Client: The target is a LytTR family transcriptional regulator from Eubacteriales.

Target sequence: MKCTIVIDKDRDEEVIIYLKKPNEISGKIQNLVGKAIPTLVGYVNENIVNVDVDDVFCFSVQEGRVYAFTQNEQFLVKERLYMLEQQFGDRFVKINQSCLVSPEKISRFDTSVGASLRVTLKNGYFDYVSRRQMKVVKKRMGL

Starting binder: MSVLAWLDPRLNRSERETLAQARNGALQLLRRARGGSPRERRQAAFAVRLYARNIRKLARDHRRKARQ

Predicted structure:
């Protein structure tokens, strides 16, 4: 990957990364350069809003549609869950086939329910960790 | 019998706390939504939907366990 620095007082400062496919090094560069909070397009009623990704507690698939849940609101997101996982995998952990959760928004884990772990978020949303995701979730959360 | 009436005696302490948190949040937002802005009404509607979802999800899990 080639890096070129151009000094131009007349341009807004920016970093552009040209990739043939996603890779780990570009994510590291984004972390170093951008402290900006990412946003995504959300839909509520007839309105289009920019949703701050740091406000998202979880993404959940309900009746074939992906929703972003915040403290007190729900937004339709016109991206598939796997793409959101790919784009924001450093900020969210997949707990099952239908749900990505923000580790910072988790209120509690409950281990007494059957073979699965229950995750409750600070807004009261909960879901279960699937067997497939259990190892990844425990590693990510230090359990 | 309502879903909640069927579910209530089957809940453990953690599940009761989870539902209580969602219920209390919904009640608080419903109070604010009375005479409130459109946004306050949307937030109350969200809280009610979340509470209803939590009830349905716990009921489904308990029915699955009862059949096992």

Consultant: Every structure and effect discussed here comes from a prediction model, and no binding has been measured.

Client: Binder residue N12, in a loop, grazes the target's R118. With N12H, does the binder hold the target better or worse?

Consultant: Worse, by prediction. H12 brushes the target's S112 instead, and hydrogen bonds disappear from binder S14 to target D110 and from binder Q21 to the target's K122 backbone. The loop may help position the neighboring helix.

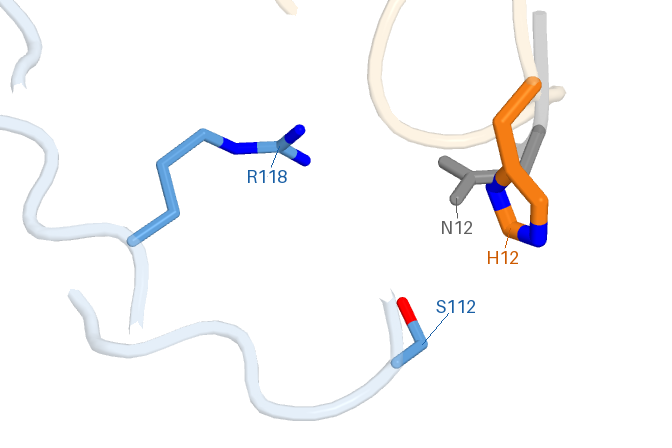
N12H near target S112 and R118, with the old side chain gray, the new one orange and target residues blue. The close-ups each come from a single predicted structure, whose polar contacts are dashed; the text counts only contacts that most of the models share.

Client: N54, on the binder's third helix, hydrogen-bonds to the target's G124 backbone and rests against F126. What does N54V do to binding?

Consultant: Decline, and a steep predicted one. The binder no longer has a reliable placement. Valine cannot make that hydrogen bond and suits helices poorly, either of which could matter.

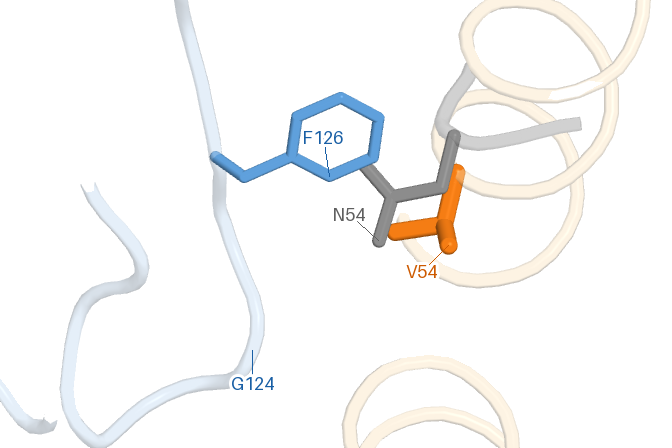
N54V beside target G124 and F126.

Client: Back to N12 and its light contact with the target's R118. What does N12S do to affinity?

Consultant: It lowers the predicted affinity. Serine grazes R118 just as asparagine does, so the contacts offer no explanation. With both replacements losing, asparagine may be supporting the loop's shape.

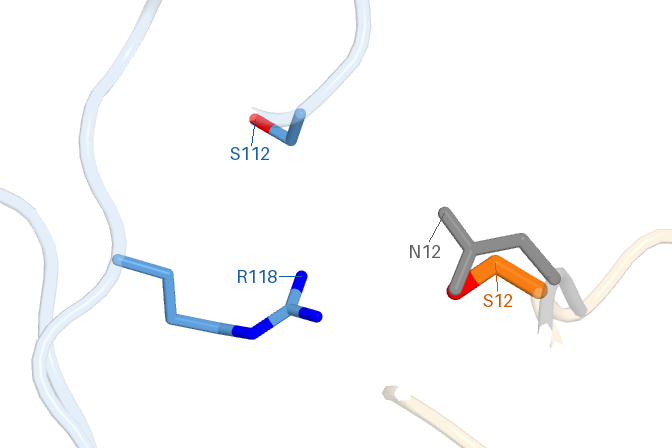
N12S near target S112 and R118.

Client: Next is L29K/Q43E/K65A. Binder L29 on the second helix skims the target's N72. On the third, Q43 packs against N72 and K65 skims V113. Is this a stronger binder?

Consultant: Yes, predicted to be much stronger, and it becomes the template. K29 hydrogen-bonds to N72, while E43 keeps the packing there despite the like charge of the target's E73. A65 and binder H62 settle against V113. These gains plausibly outweigh the hydrogen bonds lost from binder S14 to R118 and Q21 to K122, though this design cannot apportion the credit.

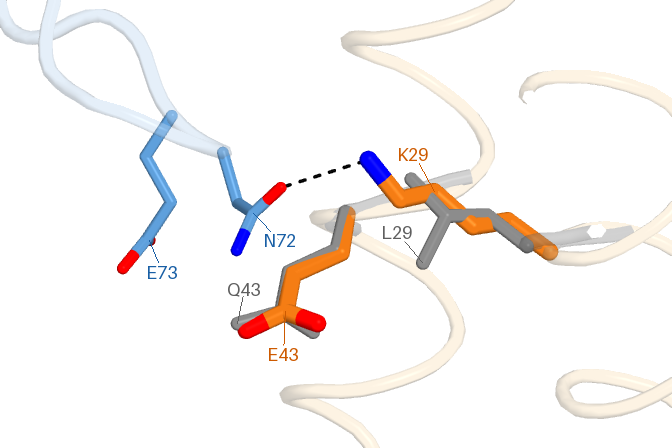
Q43E and L29K beside target N72 and E73.

Client: In the template, N54 bonds to the target's G124 backbone, N54 and L58 touch F126, and A65 touches V113. Is N54H/L58M/A65E stronger or weaker?

Consultant: Far weaker in the prediction, with no dependable bound structure. Losing N54 again is a suspect, as is putting a charge against hydrophobic V113, but the changes cannot be separated.

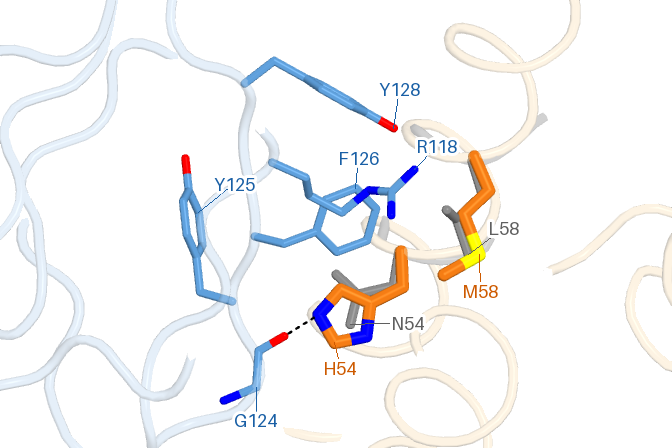
N54H and L58M with target R118, G124, Y125, F126 and Y128.

Client: Binder R42 forms a salt bridge with the target's E73, E43 lies against N72, and L50 covers G124 and Y125. Is R42Q/E43M/L50M likely to harm binding?

Consultant: Yes, the predicted harm is severe, and the model cannot place the binder with confidence. Glutamine gives up the charge that pairs with E73, and flexible methionine may fit less snugly than L50. Which matters more is unresolved.

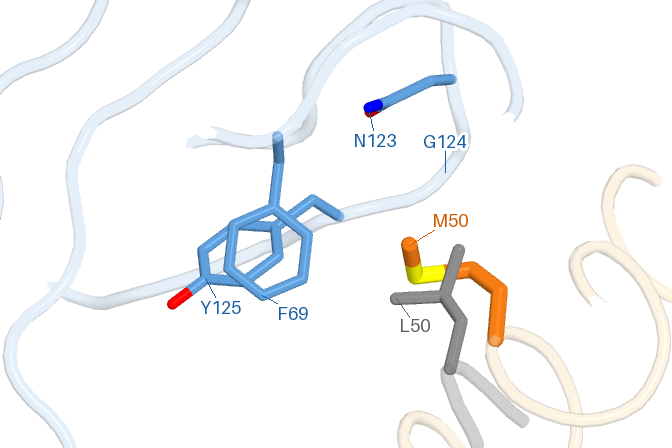
L50M among target F69, N123, G124 and Y125.

Client: Binder A65 sits against the target's V113. Tell me whether A65K, which restores the lysine, binds better or worse than the template.

Consultant: Worse, as modelled. K65 hydrogen-bonds to the target's S112 and V113 backbone, and binder S14 gains contacts, but binder H62 leaves V113 and the R42 bridge to E73 is lost. A small side chain seems to let the helix seat better, so K65A probably supplied part of the earlier gain.

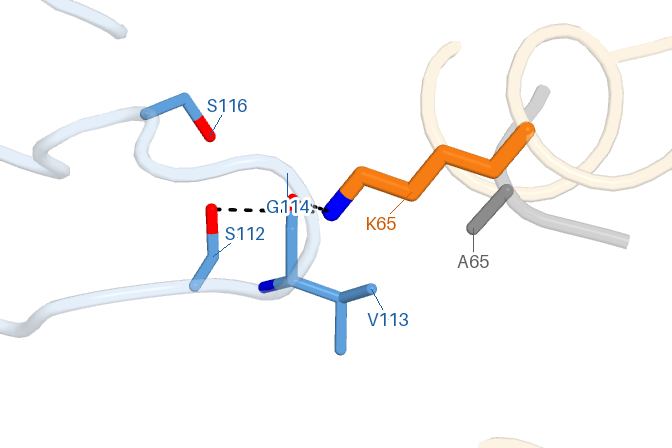
A65K near target S112, V113, G114 and S116.

Client: Binder K29 bonds to the target's N72, and R39 pairs with E73. R53 packs on Y125, hydrogen-bonds to it and to the F126 backbone, and pairs with D127. A verdict on the effect of K29N/R39I/R53F?

Consultant: Decline, predicted to be large. N29 loses steady contact, I39 hardly reaches E73, and F53 lies against the target's Q62, F69 and Y125. Some new contacts form elsewhere, but they apparently cannot replace so much polar pairing.

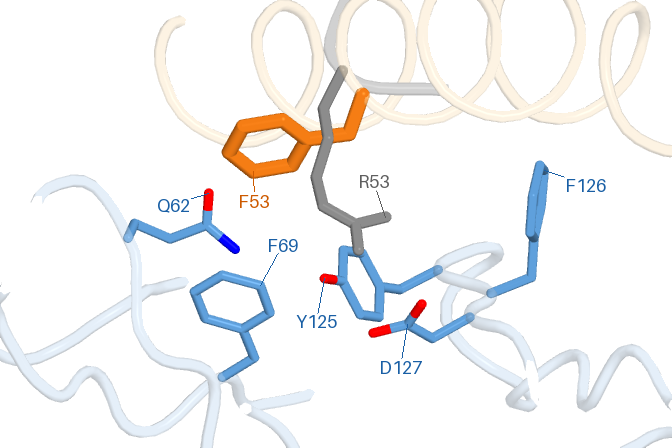
R53F with target Q62, F69, Y125, F126 and D127.

Client: What does R53F alone do to affinity, given arginine's ties to the target's Y125, F126 and D127?

Consultant: It lowers predicted affinity sharply. The ring nestles among the target's S60, Q62, Y67, F69 and Y125, but the binder shifts, breaking links from its E15 to R118, K29 to N72 and R42 to E73. Arginine's polar bonds probably hold the helix in register, which extra packing cannot do.

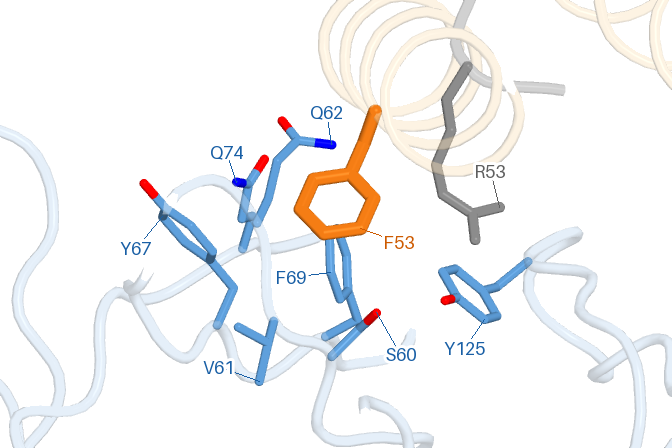
R53F among target S60, Q62, Y67, F69 and Y125.

Client: T18, on the binder's second helix, hydrogen-bonds to the target's R108. Is T18I a stronger binder?

Consultant: Yes, it is predicted to be stronger and becomes the template. I18 trades that bond for packing against the target's R118 and F126, and binder K29 adds packing on N72. An aromatic ring and an arginine's hydrocarbon stem likely suit a nonpolar partner better than a hydroxyl.

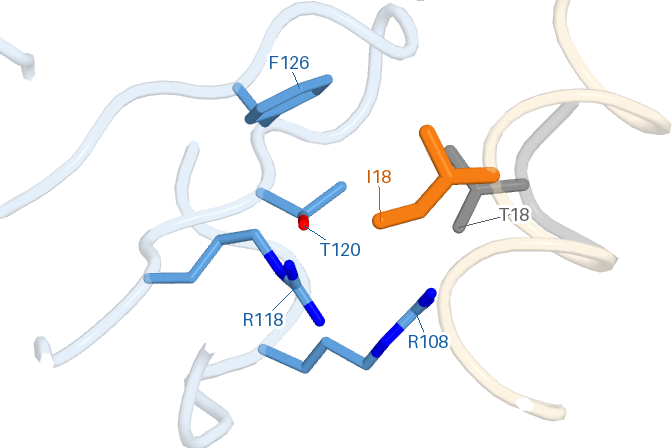
T18I with target R108, R118, T120 and F126.

Client: Binder A5 has no lasting target contact, Q21 skims K122 through G124, and D61 bonds to and packs on Y128. Is A5E/Q21R/D61H stronger or weaker?

Consultant: Neither, about on par by prediction, so the template stays. E5 and R21 make no steady contact. H61 touches the target's V113 and Y128 and bonds to S112 and the V113 backbone. Losses elsewhere, including binder S14's bond to D110, may cancel those gains.

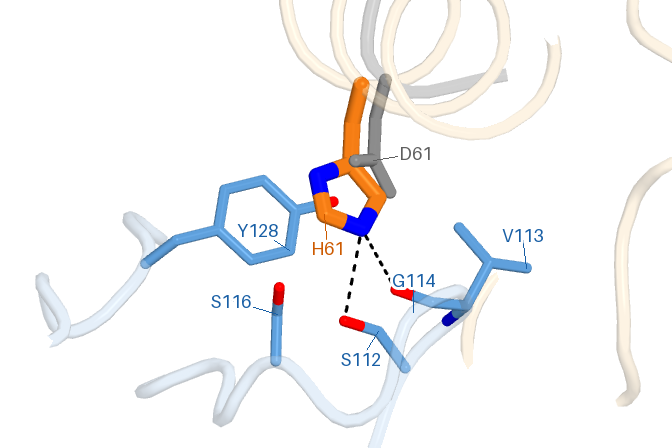
D61H near target S112, V113 and Y128.

Client: D8, on the binder's first helix, has no regular contact with the target. Is D8E likely to be harmful?

Consultant: No, it is predicted to be neutral. E8 keeps the charge and also stays clear of the target.

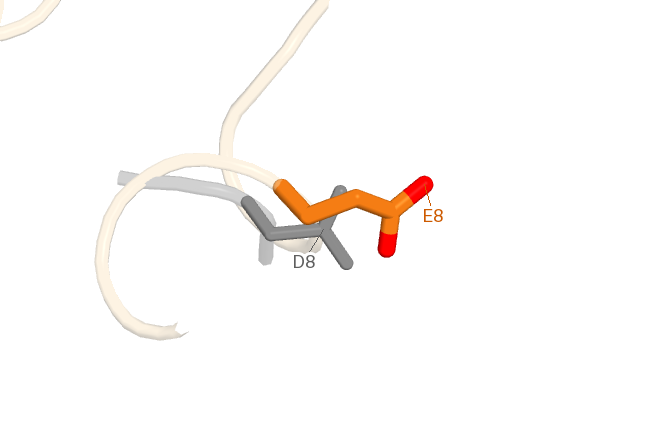
D8E, with no target residue close enough to draw.

Client: Binder A5 is also off the interface. With A5E alone, does the design bind better or worse than the template?

Consultant: Neither; predicted binding is about equal. E5 finds no partner, and binder K29 loses its packing on N72 at no evident cost.

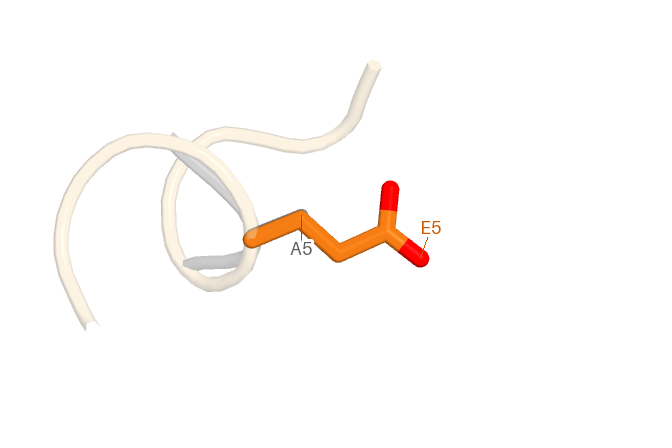
A5E, with no target residue within drawing range.

Client: Binder E17 grazes the target's R108, K29 bonds to and packs on N72, and F46 lies across F69, N72, E73 and Q74. How would you sum up E17D/K29L/F46V?

Consultant: A major predicted decline, with no trustworthy binding arrangement. Valine probably cannot cover the surface that phenylalanine does, and leucine cannot hydrogen-bond to N72, though neither change is isolated here.

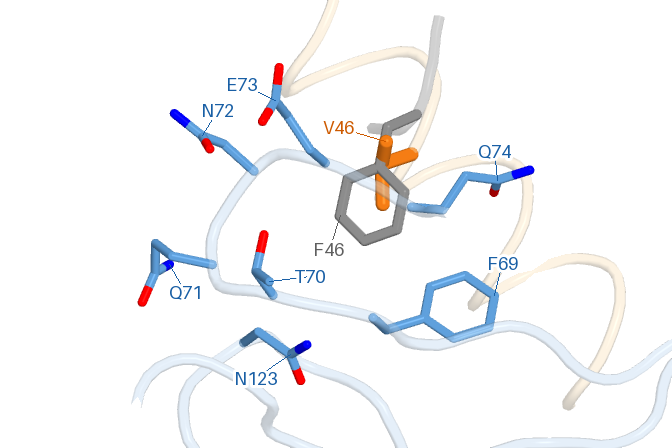
F46V facing target F69, N72, E73 and Q74.

Client: L27, on the binder's second helix, makes no consistent target contact. What does L27I do to affinity?

Consultant: Nothing meaningful; predicted affinity holds steady. Isoleucine is similarly hydrophobic and likewise stays off the target.

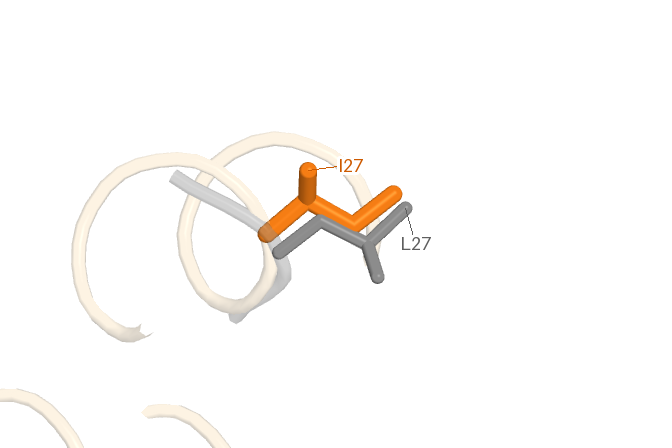
L27I, with no target residue near enough to show.

Client: Binder Q21 skims the target's K122 through G124, E43 touches N72 close to E73, and L58 packs on F126. Is Q21L/E43Q/L58A stronger?

Consultant: No, it is predicted to be far weaker. L21 has no steady contact, Q43 still touches N72, and A58 only brushes F126 and Y128. Binder R42 also loses its bridge to E73. Uncovering F126 is a plausible cause, though unproven, and removing the like charge at 43 does not rescue the design.

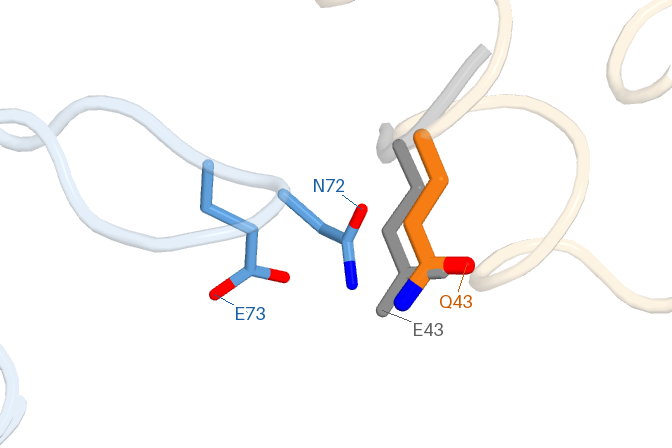
E43Q beside target N72 and E73.

Client: A66, near the binder's end, has no steady target contact. Is A66E stronger or weaker than the template?

Consultant: Neither, about level in the prediction. E66 engages nothing on the target either, so the template is kept.

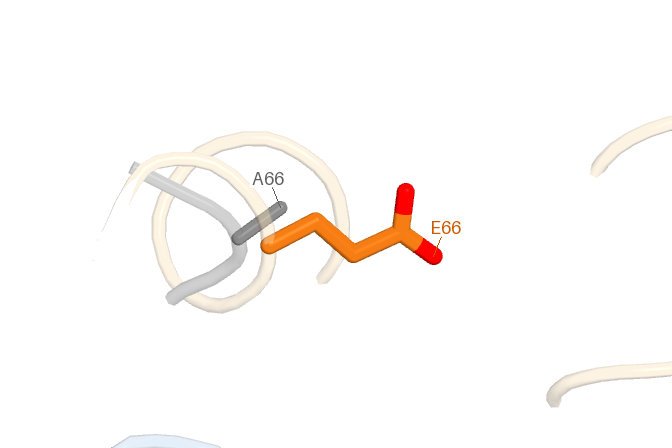
A66E, with no target residue close enough to appear.

Client: Which design is best overall?

Consultant: The one carrying T18I/L29K/Q43E/K65A, with a confidently modelled interface and predicted binding far above the starting binder's.

Final sequence: MSVLAWLDPRLNRSEREILAQARNGALQKLRRARGGSPRERREAAFAVRLYARNIRKLARDHRRAARQ

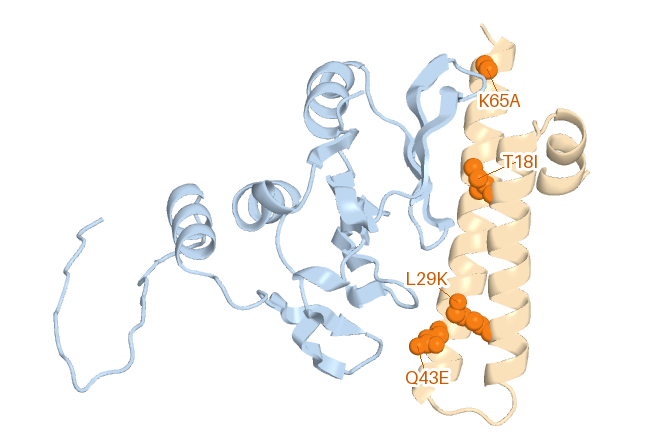
The final complex, with the target pale blue, the binder pale orange and side chains that differ from the start as orange spheres.

Client: What does this target want from a binder?

Consultant: The predictions favor a helix laid along the target's G124 to Y128 strand, with binder R53 and N54 hydrogen-bonding to its backbone and K57 pairing with D127. They favor hydrophobic cover around those bonds: binder I18 and L58 on F126, L50 on Y125, and F46 by F69. At one end, binder K29 and R42 offer polar partners to N72 and E73. At the other, small A65 and H62 meet V113, while E15 pairs with R118. Support for K29, R42, F46, L50 and L58 comes from contacts and combined changes, so it is less certain.

The predictions argue against trading R53 or N54 for a nonpolar side chain, putting lysine at 65, or replacing N12 despite its slight contact. The changes tried at binder positions 5, 8, 27 and 66, away from the interface, make little predicted difference.